Variants of a minibinder against a Mycobacteroides abscessus YbaB/EbfC family DNA-binding protein

The starting design was a helical minibinder of 83 residues that could not be placed reliably on its target, the YbaB/EbfC family DNA-binding protein of Mycobacteroides abscessus. All structures and binding outcomes below were predicted from modeled interfaces, not measured.

Target sequence: MTTPTTGQPAVSGPAARSAQEIFESLDDHGKNDFVDKELDDVYDGLDRLIKKLGALKVKVESEDGRMAVTVAYNGRTVELYMDDGLTTQRDHLSLEREANELAALAWKEIQRMRQEIENKAIEFMPPG

Starting binder sequence: SEFEEEFKEFVKRLEKKVEGLLPKEQMAFLRQIIAKKEEKEKVLESMYKNASGKEKKRLAKNISYVRKEIALAKALLNILENQ

Each step introduced mutations into the running best binder, initially the starting design, and was judged against it.

1. Once E25Y and V43D were introduced into helix 2, the design became a weaker predicted binder. Neither version had a reliable pose, so contacts could not explain the decline, and the two mutations could not be judged separately.

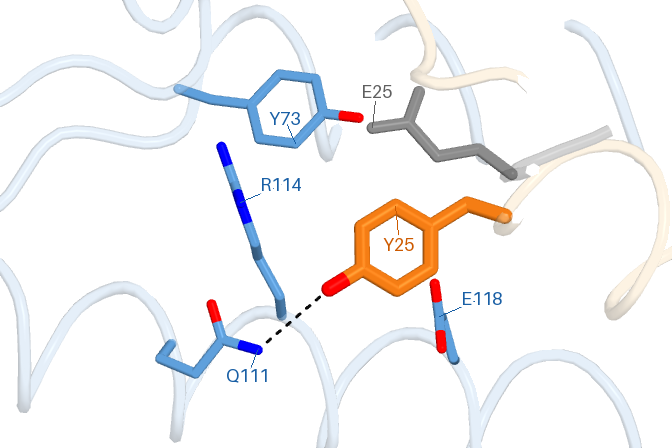
E25Y, with the old binder laid onto the new pose, showing the old side chain in gray, the new one in orange and target Tyr73, Gln111, Arg114 and Glu118 in blue. These views use one predicted model apiece and draw its polar contacts as dashes; the text counts only contacts that most of the models share.

2. Predicted engagement of the target by the V43A variant waned. Alanine offers less nonpolar surface than valine, which may have mattered at this helix 2 position, but the placement remained too uncertain to tell.

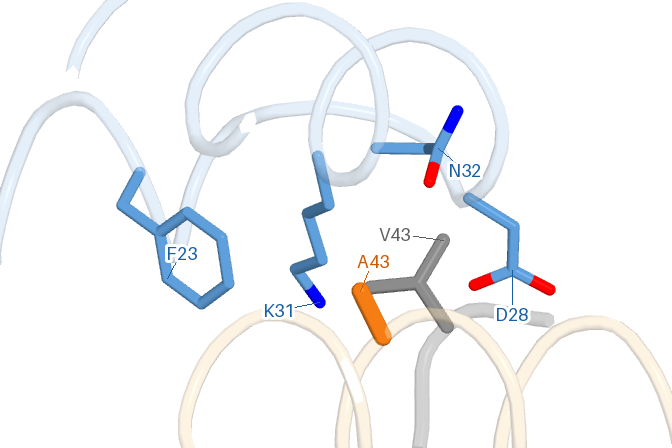
V43A with target Phe23, Asp28, Lys31 and Asn32.

3. In terms of predicted binding, M47H was a step backward from the running best. A flexible, nonpolar side chain in helix 2 gave way to a more polar ring, with no dependable contacts to account for the loss.

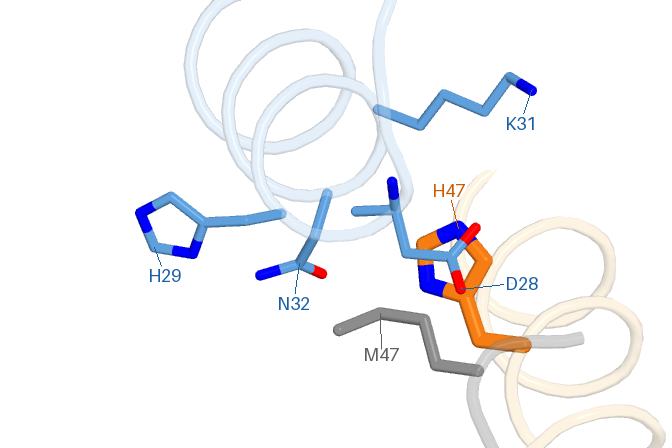
M47H with target Asp28, His29, Lys31 and Asn32.

4. With S46K in helix 2, the design was predicted to bind neither more tightly nor more weakly. Exchanging a small hydroxyl side chain for a long, positively charged one left the pose unresolved.

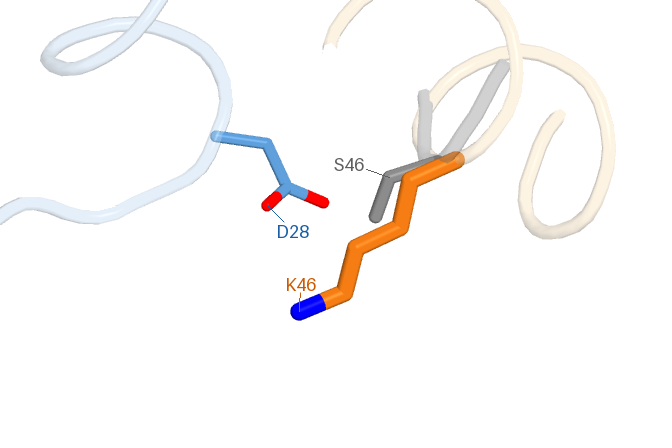
S46K with target Asp28.

5. Modeled engagement by the K40I variant weakened. The mutation removed a positive charge from helix 2, but without a trustworthy pose no lost interaction could be identified. The starting design remained the running best.

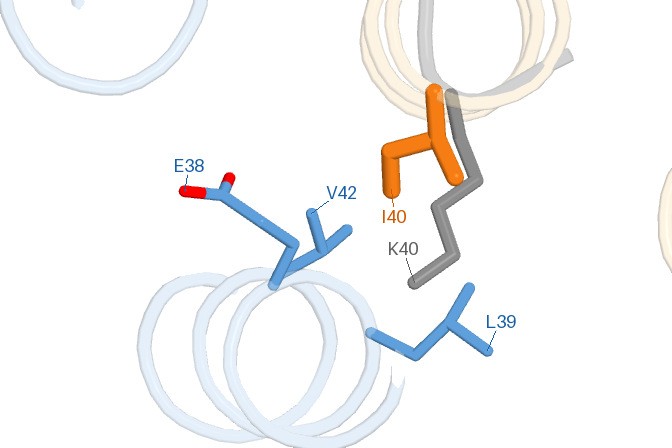
K40I with target Glu38, Leu39 and Val42, the old binder laid onto the new pose.

6. For predicted binding, K17M was a large improvement over the running best. The binder now took a well-defined pose, in which Met17 of helix 1 packed against target Leu46. An uncharged, flexible side chain probably suited this hydrophobic spot better than lysine, whose charge is costly to bury. K17M was carried forward.

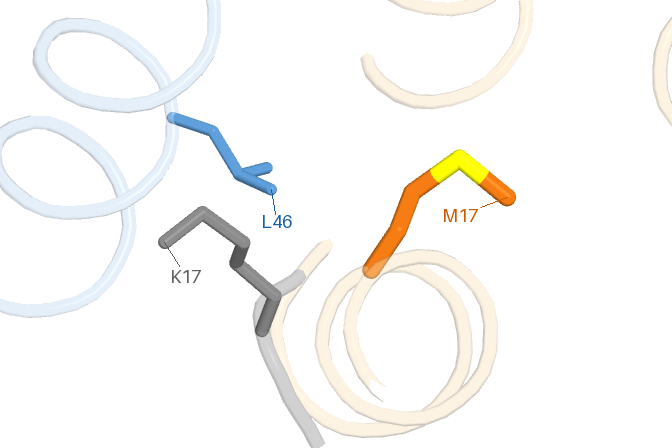
K17M with target Leu46, the old binder laid onto the new pose.

7. Once E39I was introduced, predicted binding was about as strong as before, and the mutation was not kept. Both side chains at this helix 2 position rested against target Phe23 and Val35, suggesting that the nonpolar stem of glutamate already sufficed. Other contacts shifted without evident benefit: binder Val43, for example, moved from target Phe23 to Asp28.

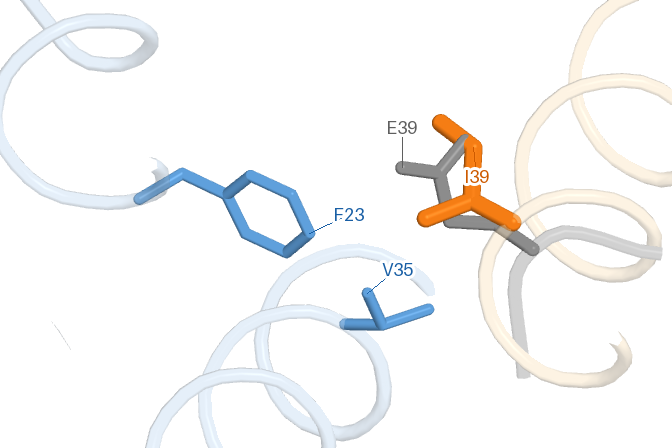
E39I with target Phe23 and Val35.

8. Computed engagement by the F10L variant fell sharply. Phe10 of binder helix 1 had packed against target Tyr43, whereas the leucine variant could no longer be placed with confidence. The aromatic ring may have supported that contact, the binder's own fold, or both.

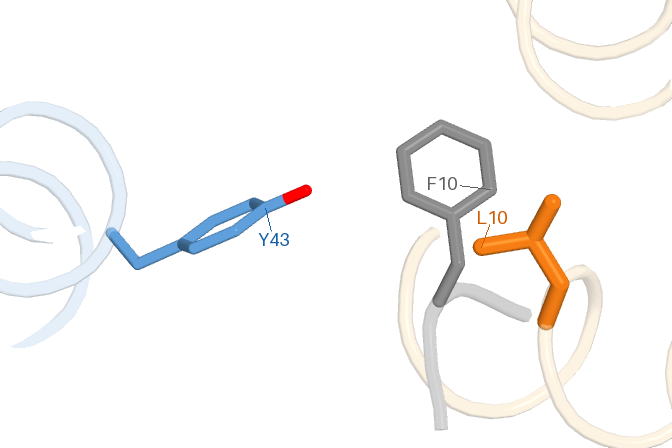
F10L with target Tyr43, the variant laid onto the earlier design's pose.

9. In terms of predicted binding, E25I with K37G was a large step backward. In helix 2, Ile25 gave up the salt bridge of Glu25 to target Arg114 and packed against target Glu118 and Ile122. Lys37 had hydrogen-bonded to target Tyr43, whereas Gly37 only grazed target Leu39. Binder Phe10 and Arg13 also left Tyr43. Glycine may have loosened the helix and left a gap, although neither mutation was tested alone.

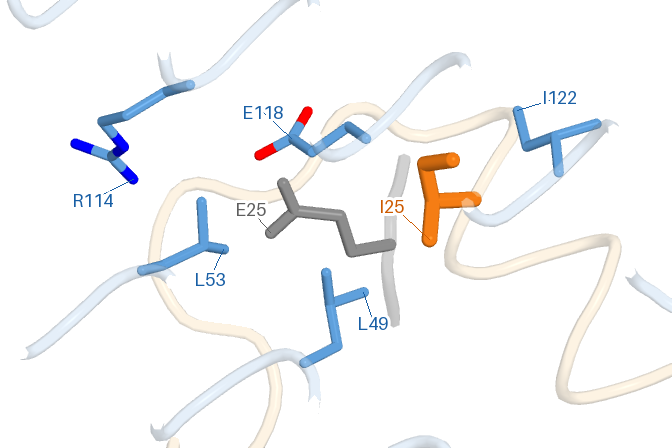
E25I with target Leu49, Leu53, Arg114, Glu118 and Ile122.

10. Once G20Y and L21V were introduced, the design became a tighter predicted binder. In helix 1, Gly20 had scarcely reached the target, but Tyr20 lay against target Ile50, Gly54 and Tyr73 and made a backbone hydrogen bond to Arg114. In the adjoining loop, Val21 kept the contact of Leu21 with target Leu49 but not those with Leu46 and Ile50. Binder Phe29 shifted from target Tyr43 to Gly45, Leu49 and Met125. Better coverage of this largely nonpolar surface plausibly explained the joint gain, and both mutations were carried forward.

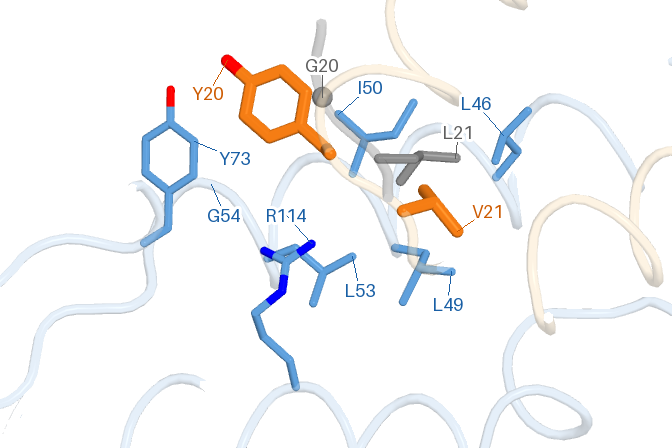
G20Y and L21V with target Leu46, Leu49, Ile50, Gly54, Tyr73 and Arg114.

11. Predicted engagement by the E25T variant intensified. Binder Glu25 had lain against target Leu49, Glu118 and Ala121, bringing two negative charges close together. Thr25 instead hydrogen-bonded to Glu118 and packed against it and target Ile122, while binder Gln32 gained a hydrogen bond to the backbone of target Pro126. Trading repulsion for a hydrogen bond was the likely benefit. E25T was carried forward.

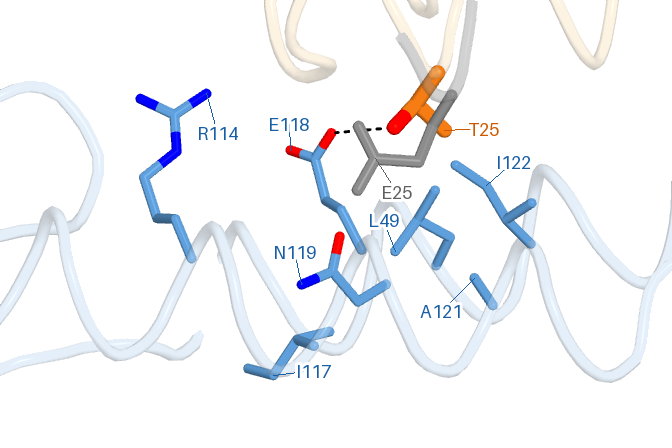
E25T with target Leu49, Arg114, Glu118, Ala121 and Ile122.

12. For modeled binding, T25H was a setback from the running best. His25 touched target Glu118 and Ala121 but lacked the hydrogen bond to Glu118 and the packing against Ile122. A new hydrogen bond from binder Glu19 to target Tyr73 did not compensate, suggesting that the compact threonine fitted better than a ring.

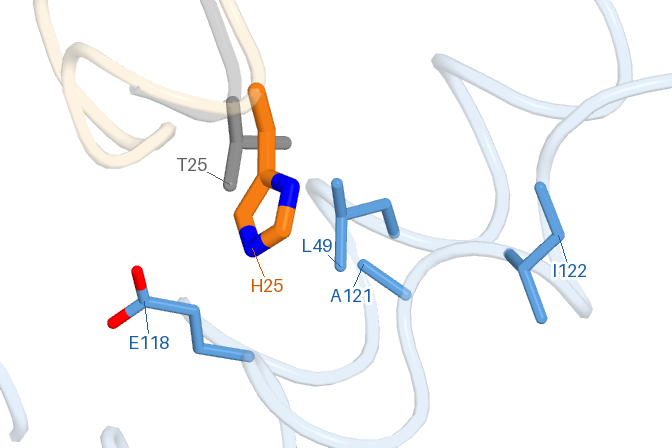
T25H with target Leu49, Glu118, Ala121 and Ile122.

13. Introducing A75S made the design neither a tighter nor a weaker predicted binder. Neither residue at this helix 3 position held a lasting contact with the target, which probably explained the tolerance. Binder Gln32 gained packing against target Pro126, but the mutation was not retained.

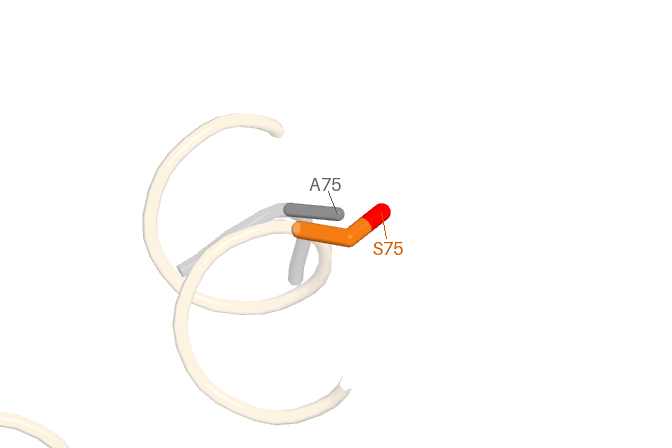
A75S, with no target residue near enough to be drawn.

14. Expected engagement by the variant carrying M17W and M47N waned. Trp17 kept the contact with target Leu46 and added Tyr43. In helix 2, Met47 had spanned target Asp28, His29 and Asn32, whereas Asn47 reached only Asp28, and binder Val43 and Ser46 lost their hold on that aspartate. These losses may have outweighed any gain, although the bulky tryptophan could also have been responsible.

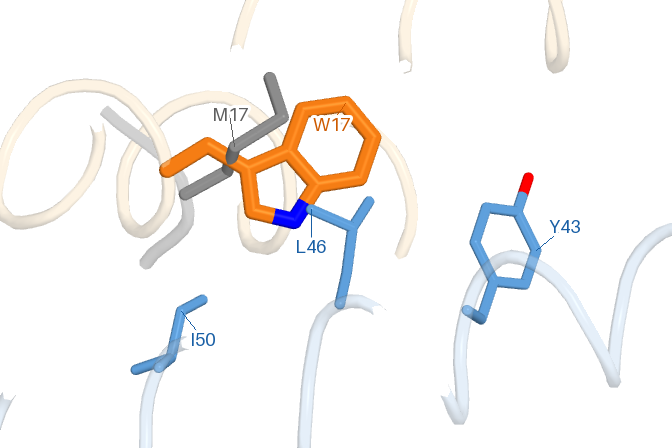
M17W with target Tyr43, Leu46 and Ile50.

15. In terms of predicted binding, Y20N with K37Y was neither a gain nor a loss, and the pair was not kept. Asn20 lost the packing of tyrosine, but preserved the backbone hydrogen bond to target Arg114 and hydrogen-bonded to target Tyr73. Tyr37 still rested against target Leu39, without the bond of lysine to Tyr43. Binder Arg13 also left Tyr43, while Ala28, Gln32 and Ala35 gained contacts near the target's C terminus. The changes may have offset one another.

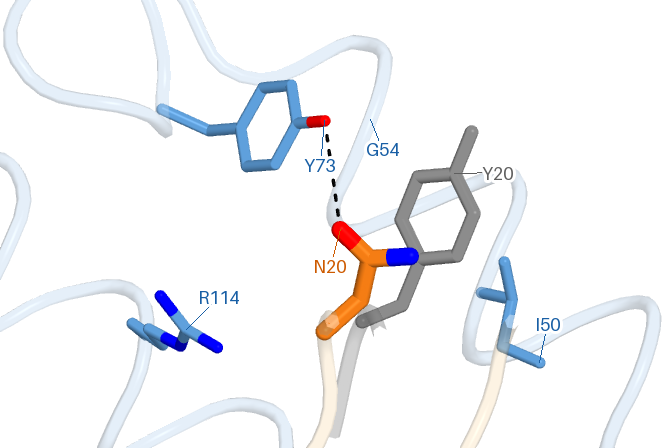
Y20N with target Ile50, Gly54, Tyr73 and Arg114.

16. Once Y20L and F29N were introduced, the design became a far weaker predicted binder. Phe29 of helix 2 had nestled among target Val42, Gly45, Leu46, Leu49 and Met125, and Tyr20 had covered target Ile50, Gly54 and Tyr73. Neither replacement maintained contact, and the pose shifted. A small polar amide probably suited the hydrophobic site of Phe29 poorly, although its effect was not isolated.

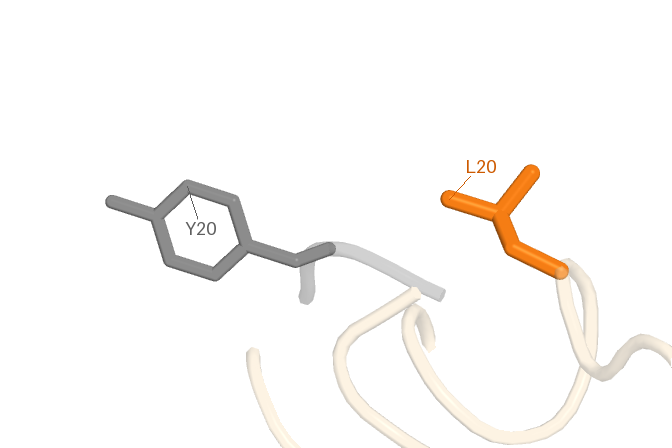
Y20L, with the old binder laid onto the new pose and no target residue near enough to be drawn.

The best design overall came from step 11. It carried K17M, G20Y, L21V and E25T and was predicted to bind far better than the starting design, through a confidently modeled interface.

Final binder sequence: SEFEEEFKEFVKRLEKMVEYVLPKTQMAFLRQIIAKKEEKEKVLESMYKNASGKEKKRLAKNISYVRKEIALAKALLNILENQ

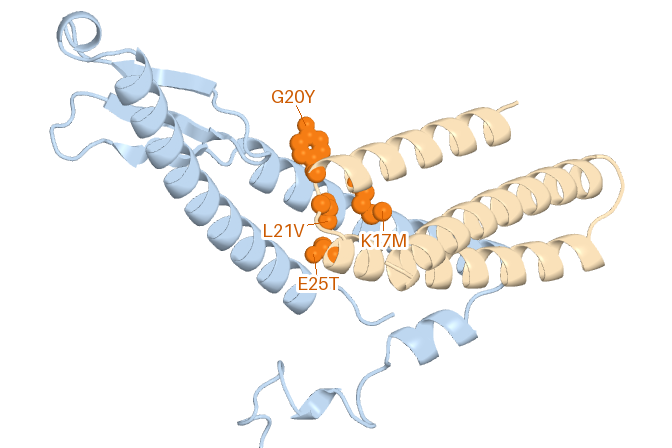
The final complex, with the target in pale blue, the binder in pale orange and the side chains that differ from the start as orange spheres.

The predictions favored nonpolar coverage of the target helix from Val42 to Gly54, supplied by binder Met17, Tyr20, Val21, Phe29 and Ile33. Single mutations most clearly supported methionine at position 17 and phenylalanine at position 10, although Phe10 was not among the final contacts. Position 20 also tolerated asparagine when paired with K37Y. At position 25, the preferred side chain was a small, neutral hydrogen-bond donor facing target Glu118.

Farther along helix 2, the favored design paired binder Lys36 and Lys40 with target Glu38 and Asp36 in salt bridges, and binder Lys37 and Ser46 with target Tyr43 and Asp28 in hydrogen bonds. Binder Val43 and Met47 added packing around target Asp28 and Asn32. The predictions argued against lysine at binder position 17, glutamate or histidine at 25, and leucine at 10. Less directly, from paired mutations or uncertain poses, they disfavored asparagine at 29, glycine at 37, loss of the charge at 40, and smaller or more polar residues at 43 and 47.